Target, 6-carboxy-5,6,7,8-tetrahydropterin synthase: MIYLTRKIEFSASHLYHNPAFSAEENRRVFGKCNNPHGHGHNYVLEVTVAGTPDPNTGMVLDLKELKEILQREIIERMDHRFLNYEVPELAGQIPTCENIAAVIWKLLDPKITEGTLHRVRLYETPDLFVDCYGDSESGLENAQESVWENEGGAR

Starting minibinder: RLEEALEEAFAEAEALAEEEGMEVTHLGTREIKDEDGNDLYKFVFIRYRRNPDTGEFERKDTVILVPQ

Every structure described here, and every gain, loss or lack of change in binding, was computed rather than measured.

## Mutant 1: L27R

When L27R was put into the binder, predicted affinity fell sharply. L27, on the binder's first strand, had rested against target S11, A12 and H80, and with arginine there the complex could not be modelled reliably. A long, charged side chain probably did not fit where leucine had. The starting sequence remained the working design, the base for the next mutation.

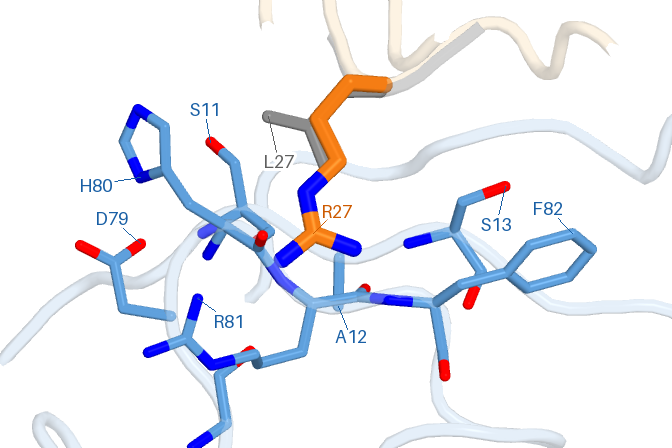
L27R laid onto the earlier design's pose near target S11, A12 and H80, with the old side chain gray, the new one orange and target residues blue. Here and below, any dashes link polar atoms that lie close in one sampled model; the description keeps to bonds found in a majority of the models.

## Mutant 2: L6Y

The L6Y mutant was predicted to bind more readily than the working design, and replaced it. Neither side chain at this position in the first helix made lasting contact with the target. Elsewhere, binder H26 gained packing against target G40, and binder T25 lost a hydrogen bond to target S13. The benefit may have been indirect, as the contacts did not explain it.

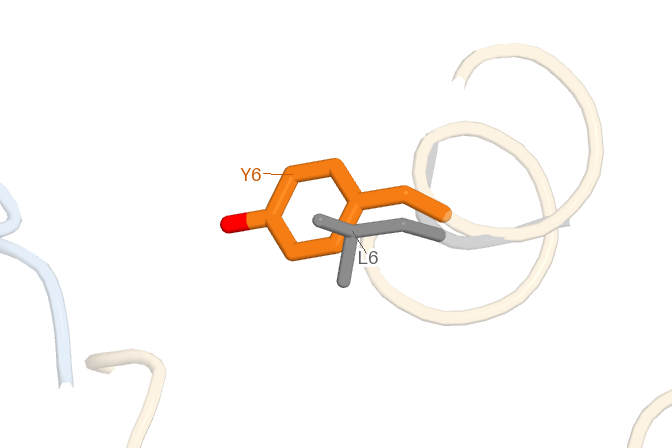
L6Y, with no target residue near enough to draw.

## Mutant 3: R50L

Under R50L, modelled binding was impaired, so arginine stayed. Both side chains at this second-strand position lay against target Y85, leaving the cause unclear. Arginine's flat, positively charged end may have suited the aromatic ring better than leucine did.

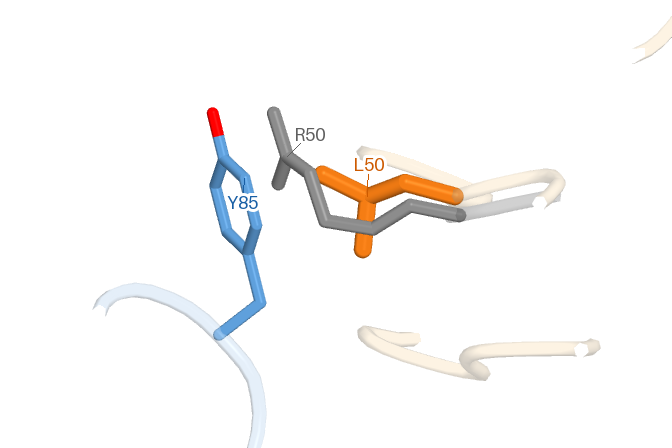
R50L beside target Y85.

## Mutant 4: V24A and R59K

Relative to the working design, V24A with R59K made a better predicted binder, and both were carried forward. On the first strand, A24 only grazed target H37, as valine had. On the third, K59 kept arginine's hydrogen bond to the target H80 backbone and its salt bridge with target E86, and still sat near the like charge of target R81. It also added packing against E86. Lysine may have fitted more snugly, but neither mutation was tested alone, so neither could be credited.

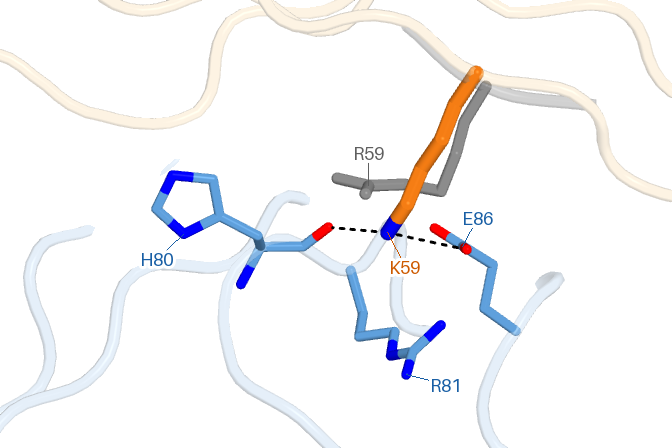
R59K among target H80, R81 and E86.

## Mutant 5: H26L

Modelled with the target, the H26L mutant appeared a much weaker binder and was discarded. H26, on the first strand, had packed against target H39 and G40 and hydrogen-bonded to H39 and the G40 backbone. Leucine retained only the bonds from its own backbone to target S13 and G40, and binder L27 lost its packing on target S11. Backbone pairing apparently needed support from histidine's polar ring, whose hydrogen bonds a hydrocarbon side chain cannot make.

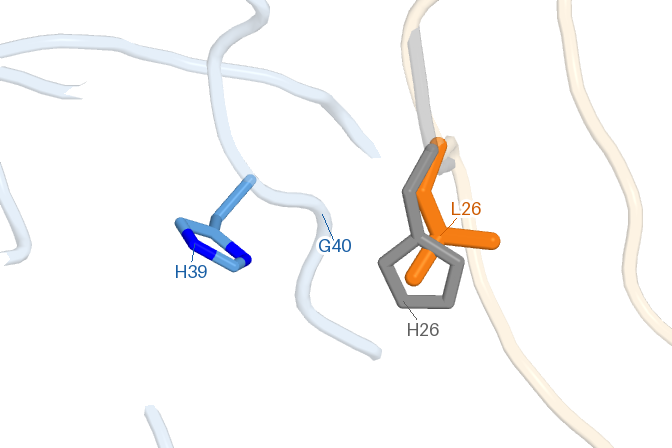
H26L beside target H39 and G40.

## Mutant 6: F57Y

F57Y came out worse than the working design in predicted binding and was not kept. F57, on the third strand, had nestled against target F82, Y85 and E86. Tyrosine lost the F82 contact, and binder R50 came away from Y85. New contacts from binder R30 to target N42, and from binder I46 and D61 to target H80, did not compensate. The added hydroxyl may have shifted the ring within this aromatic patch.

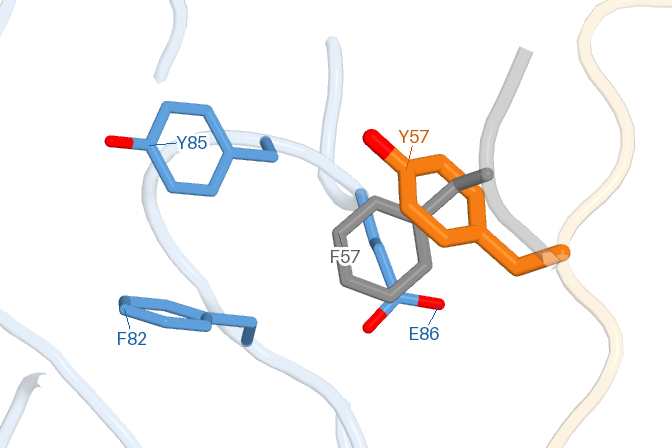
F57Y with target F82, Y85 and E86.

## Mutant 7: G28S

When G28S went into the binder, computed affinity rose, and this mutant became the working design. Glycine, on the first strand, had scarcely reached target N42, whereas serine hydrogen-bonded to it. A small hydroxyl group plausibly suited the nearby amide. Binder D61 also gained a hydrogen bond to target H80, while binder T25 and K59 lost packing against target S13 and E86, respectively.

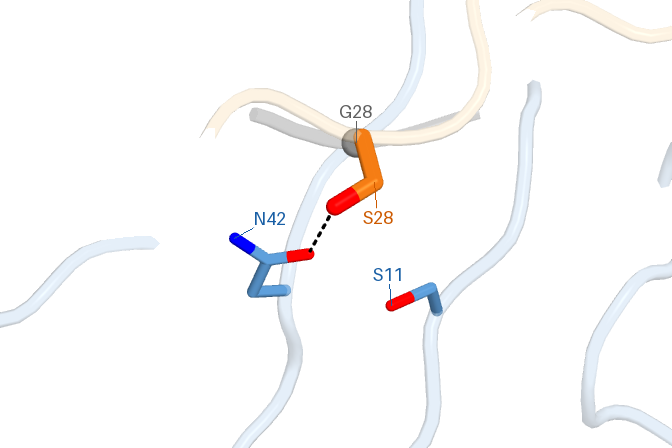
G28S near target S11 and N42.

## Mutant 8: K59D

The K59D mutant was expected to bind less readily, so lysine was retained. Aspartate gave up the salt bridge with target E86 and the hydrogen bond to the target H80 backbone, and placed a negative charge near E86. Turning attraction into repulsion probably outweighed the new packing of binder I46 against target R81.

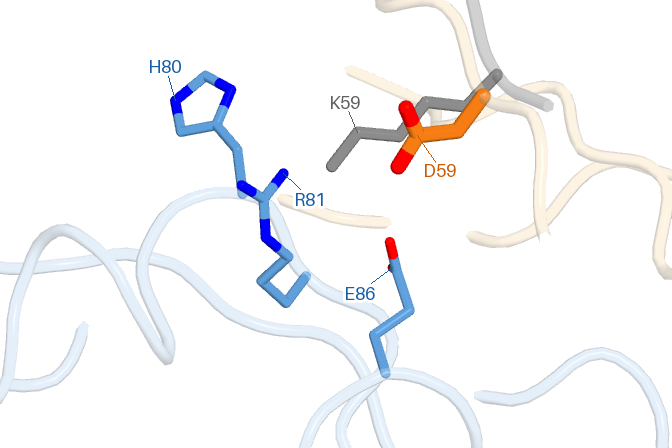
K59D among target H80, R81 and E86.

## Mutant 9: K42R

Predicted binding was preserved under K42R, and the working design stayed as it was. Neither residue at this second-strand position engaged the target steadily, and the charge was unchanged. Binder K59 regained packing against target E86, with no evident benefit.

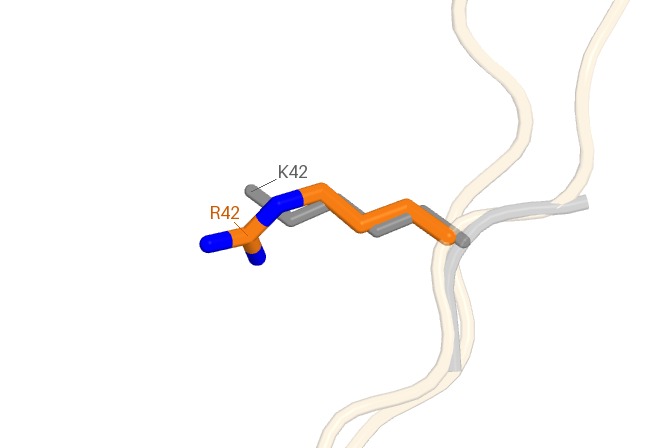
K42R, with no target residue close enough to show.

## Mutant 10: T25K

Compared with the working design, T25K made a far poorer predicted binder and was dropped. T25, on the first strand, had hydrogen-bonded to the target H37 backbone and leaned on target F82. With lysine, no dependable bound arrangement emerged. Threonine offers a hydroxyl and a methyl group in little space, and lysine was probably too long to replace it.

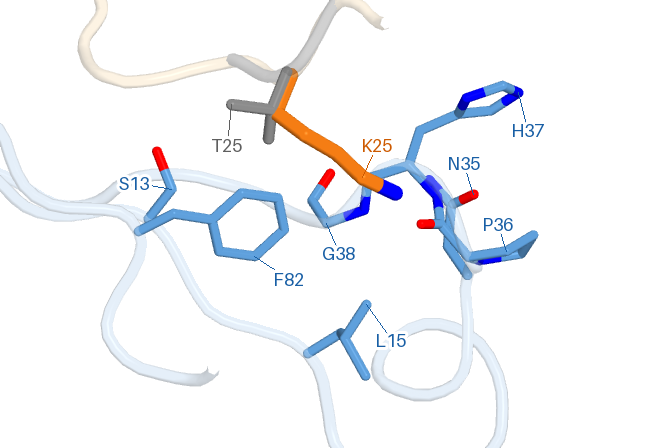
T25K laid onto the earlier design's pose, near target S13, H37, G38 and F82.

## Mutant 11: R50K and F57D

In the modelled complex, R50K with F57D seemed to weaken binding greatly, and neither was kept. Binder R50 had touched target Y85, and binder F57 had covered target F82, Y85 and E86. Neither replacement held a steady contact. A small, negative aspartate seemed ill suited to aromatic rings beside a glutamate, although its share of the loss could not be separated from that of R50K.

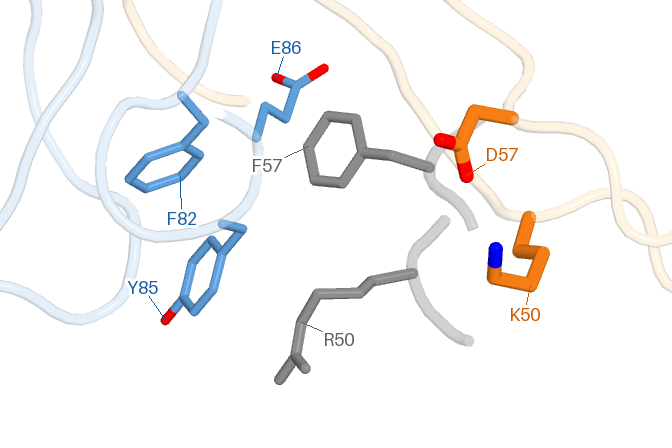
R50K and F57D with target F82, Y85 and E86.

## Mutant 12: E12R

E12R came out about equal to the working design in the prediction and was not adopted. This first-helix position had no stable target contact before or after, which probably explained why reversing its charge was tolerated. Binder K59 again picked up packing against target E86.

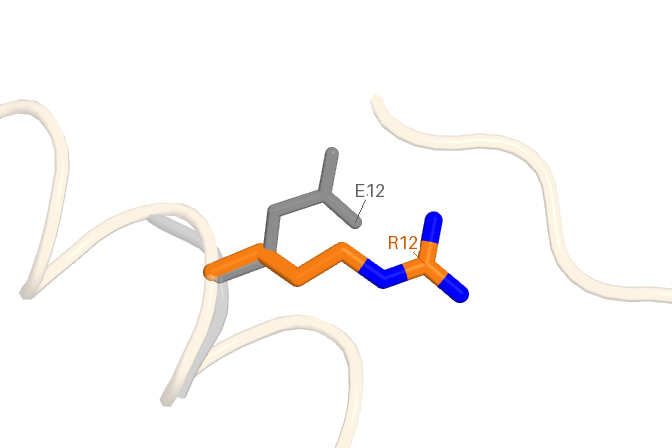
E12R, with no target residue within drawing range.

## Mutant 13: V66I

When V66I was introduced, predicted affinity held, and valine stayed. Neither side chain at this third-strand position settled against the target, so the extra carbon presumably had nothing there to grip. The only contact gained was, once more, binder K59 packing against target E86.

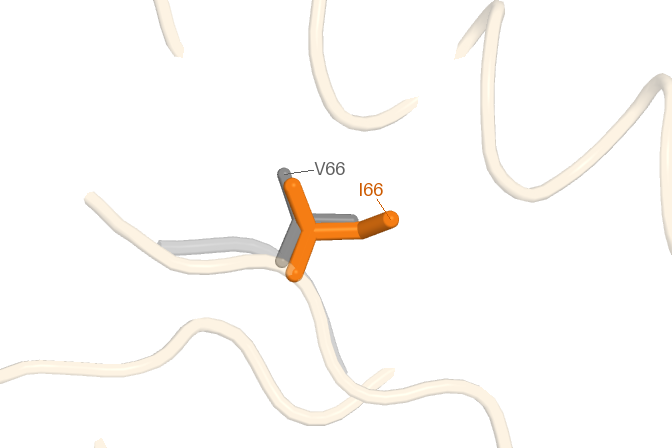
V66I, with no target residue near enough to appear.

## Mutant 14: L27V and K59M

The mutant carrying L27V and K59M was computed to bind less readily and was set aside. V27 kept leucine's packing against target S11, A12 and H80, along with its backbone hydrogen bond to target H41. M59 lost lysine's salt bridge and hydrogen bond, merely brushing target H80 and E86. Binder H26 also let go of target H39, while binder T25 gained contacts with target S13. Losing the positive charge was a plausible cause, consistent with K59D, but valine may have contributed.

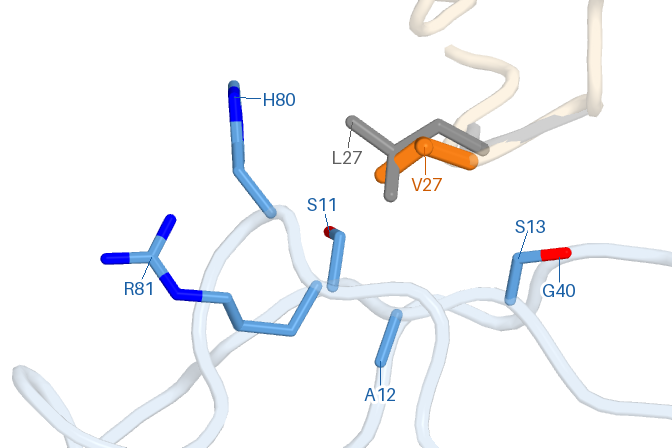
L27V near target S11, A12 and H80.

## Mutant 15: S28K

Under S28K, predicted binding suffered, so serine was retained. Lysine traded the hydrogen bond to target N42 for packing against target S11, and binder L27 lost its backbone bond to target H41. A new hydrogen bond from binder R30 to N42 and packing of binder K59 on target E86 did not make up the difference. The longer side chain may have disturbed the pairing of binder and target strands.

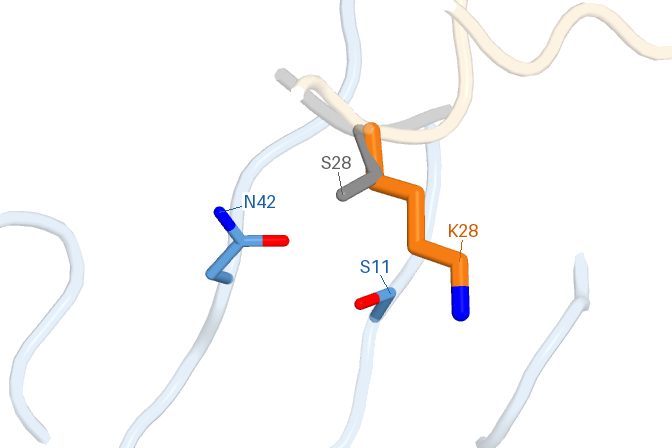
S28K near target S11 and N42.

## Mutant 16: L27S and D61Q

Relative to the working design, L27S with D61Q gave a much poorer predicted binder, and both were rejected. Serine hydrogen-bonded to target H80 but lost leucine's packing and the backbone bond to target H41. On the third strand, Q61 lost aspartate's hydrogen bond to H80. Binder V44 and K59 gained packing against target H80 and E86, respectively. Serine was probably too small and polar to replace leucine, though either mutation could have contributed.

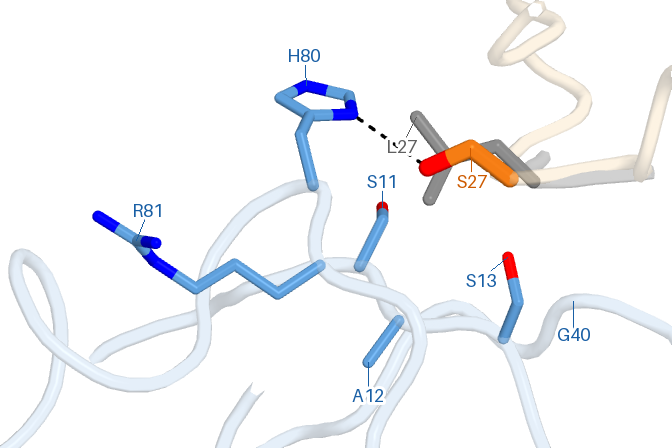
L27S among target S11, A12, S13 and H80.

## Mutant 17: E14A

Modelled with the target, the E14A mutant seemed little different as a binder and was not carried forward. E14, on the first helix, had only skimmed target H37, and alanine made no lasting contact. That glancing touch apparently contributed little.

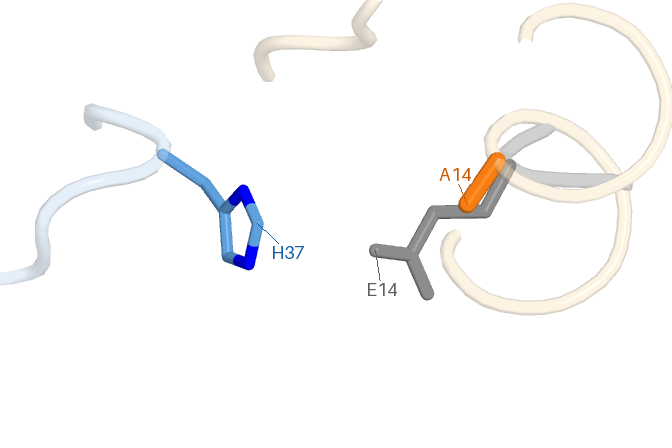
E14A near target H37.

## Mutant 18: L27Q

L27Q came out far worse than the working design in computed binding, so leucine stayed. Glutamine still lay against target A12 and H80, and added hydrogen bonds to target S13 and the R81 backbone. However, it lost the packing on target S11 and the backbone bond to target H41. Burying a polar amide costs it its bonds to water, and the new contacts probably did not repay that cost or the weaker strand pairing.

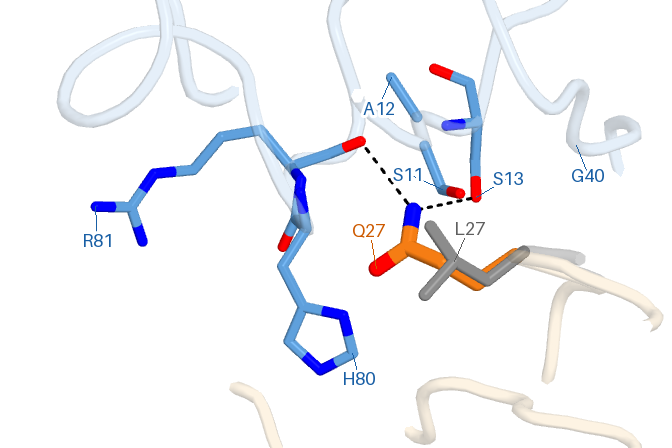
L27Q among target S11, A12, S13, H80 and R81.

## What the predictions favored

The best design was mutant 7, which carried L6Y, V24A, G28S and R59K. It was predicted to bind far better than the starting sequence, and its interface was modelled with confidence.

Final sequence: RLEEAYEEAFAEAEALAEEEGMEATHLSTREIKDEDGNDLYKFVFIRYRRNPDTGEFEKKDTVILVPQ

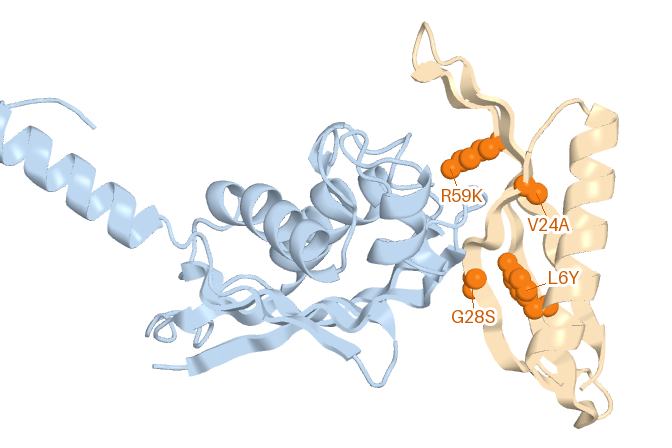
The final complex, with the target pale blue, the binder pale orange and the side chains changed by L6Y, V24A, G28S and R59K as orange spheres.

The predictions favored a binder whose first strand made backbone hydrogen bonds along target G40, H41 and N42, with closely fitting side chains. Binder position 25 suited a compact threonine between target H37 and F82, and position 26 a histidine able to pack and hydrogen-bond at target H39 and G40. Position 27 suited a hydrophobic leucine against target S11, A12 and H80, and position 28 a small hydrogen-bonding partner for target N42.

Beside that strand, they favored binder F57 and R50 on the aromatic patch of target F82 and Y85, and a positive residue at binder position 59 to pair with target E86. Binder F10, Y48 and D61 also touched the target, but none was tested alone. Tyrosine at binder position 6 was favored for unclear reasons, while mutations at 12, 14, 42 and 66 made little difference.

The changes to avoid, by these predictions, were lysine at binder position 25 or 28, leucine at 26 or 50, polar or charged residues at 27, even an added hydroxyl on F57, and a negative charge at 59 facing target E86.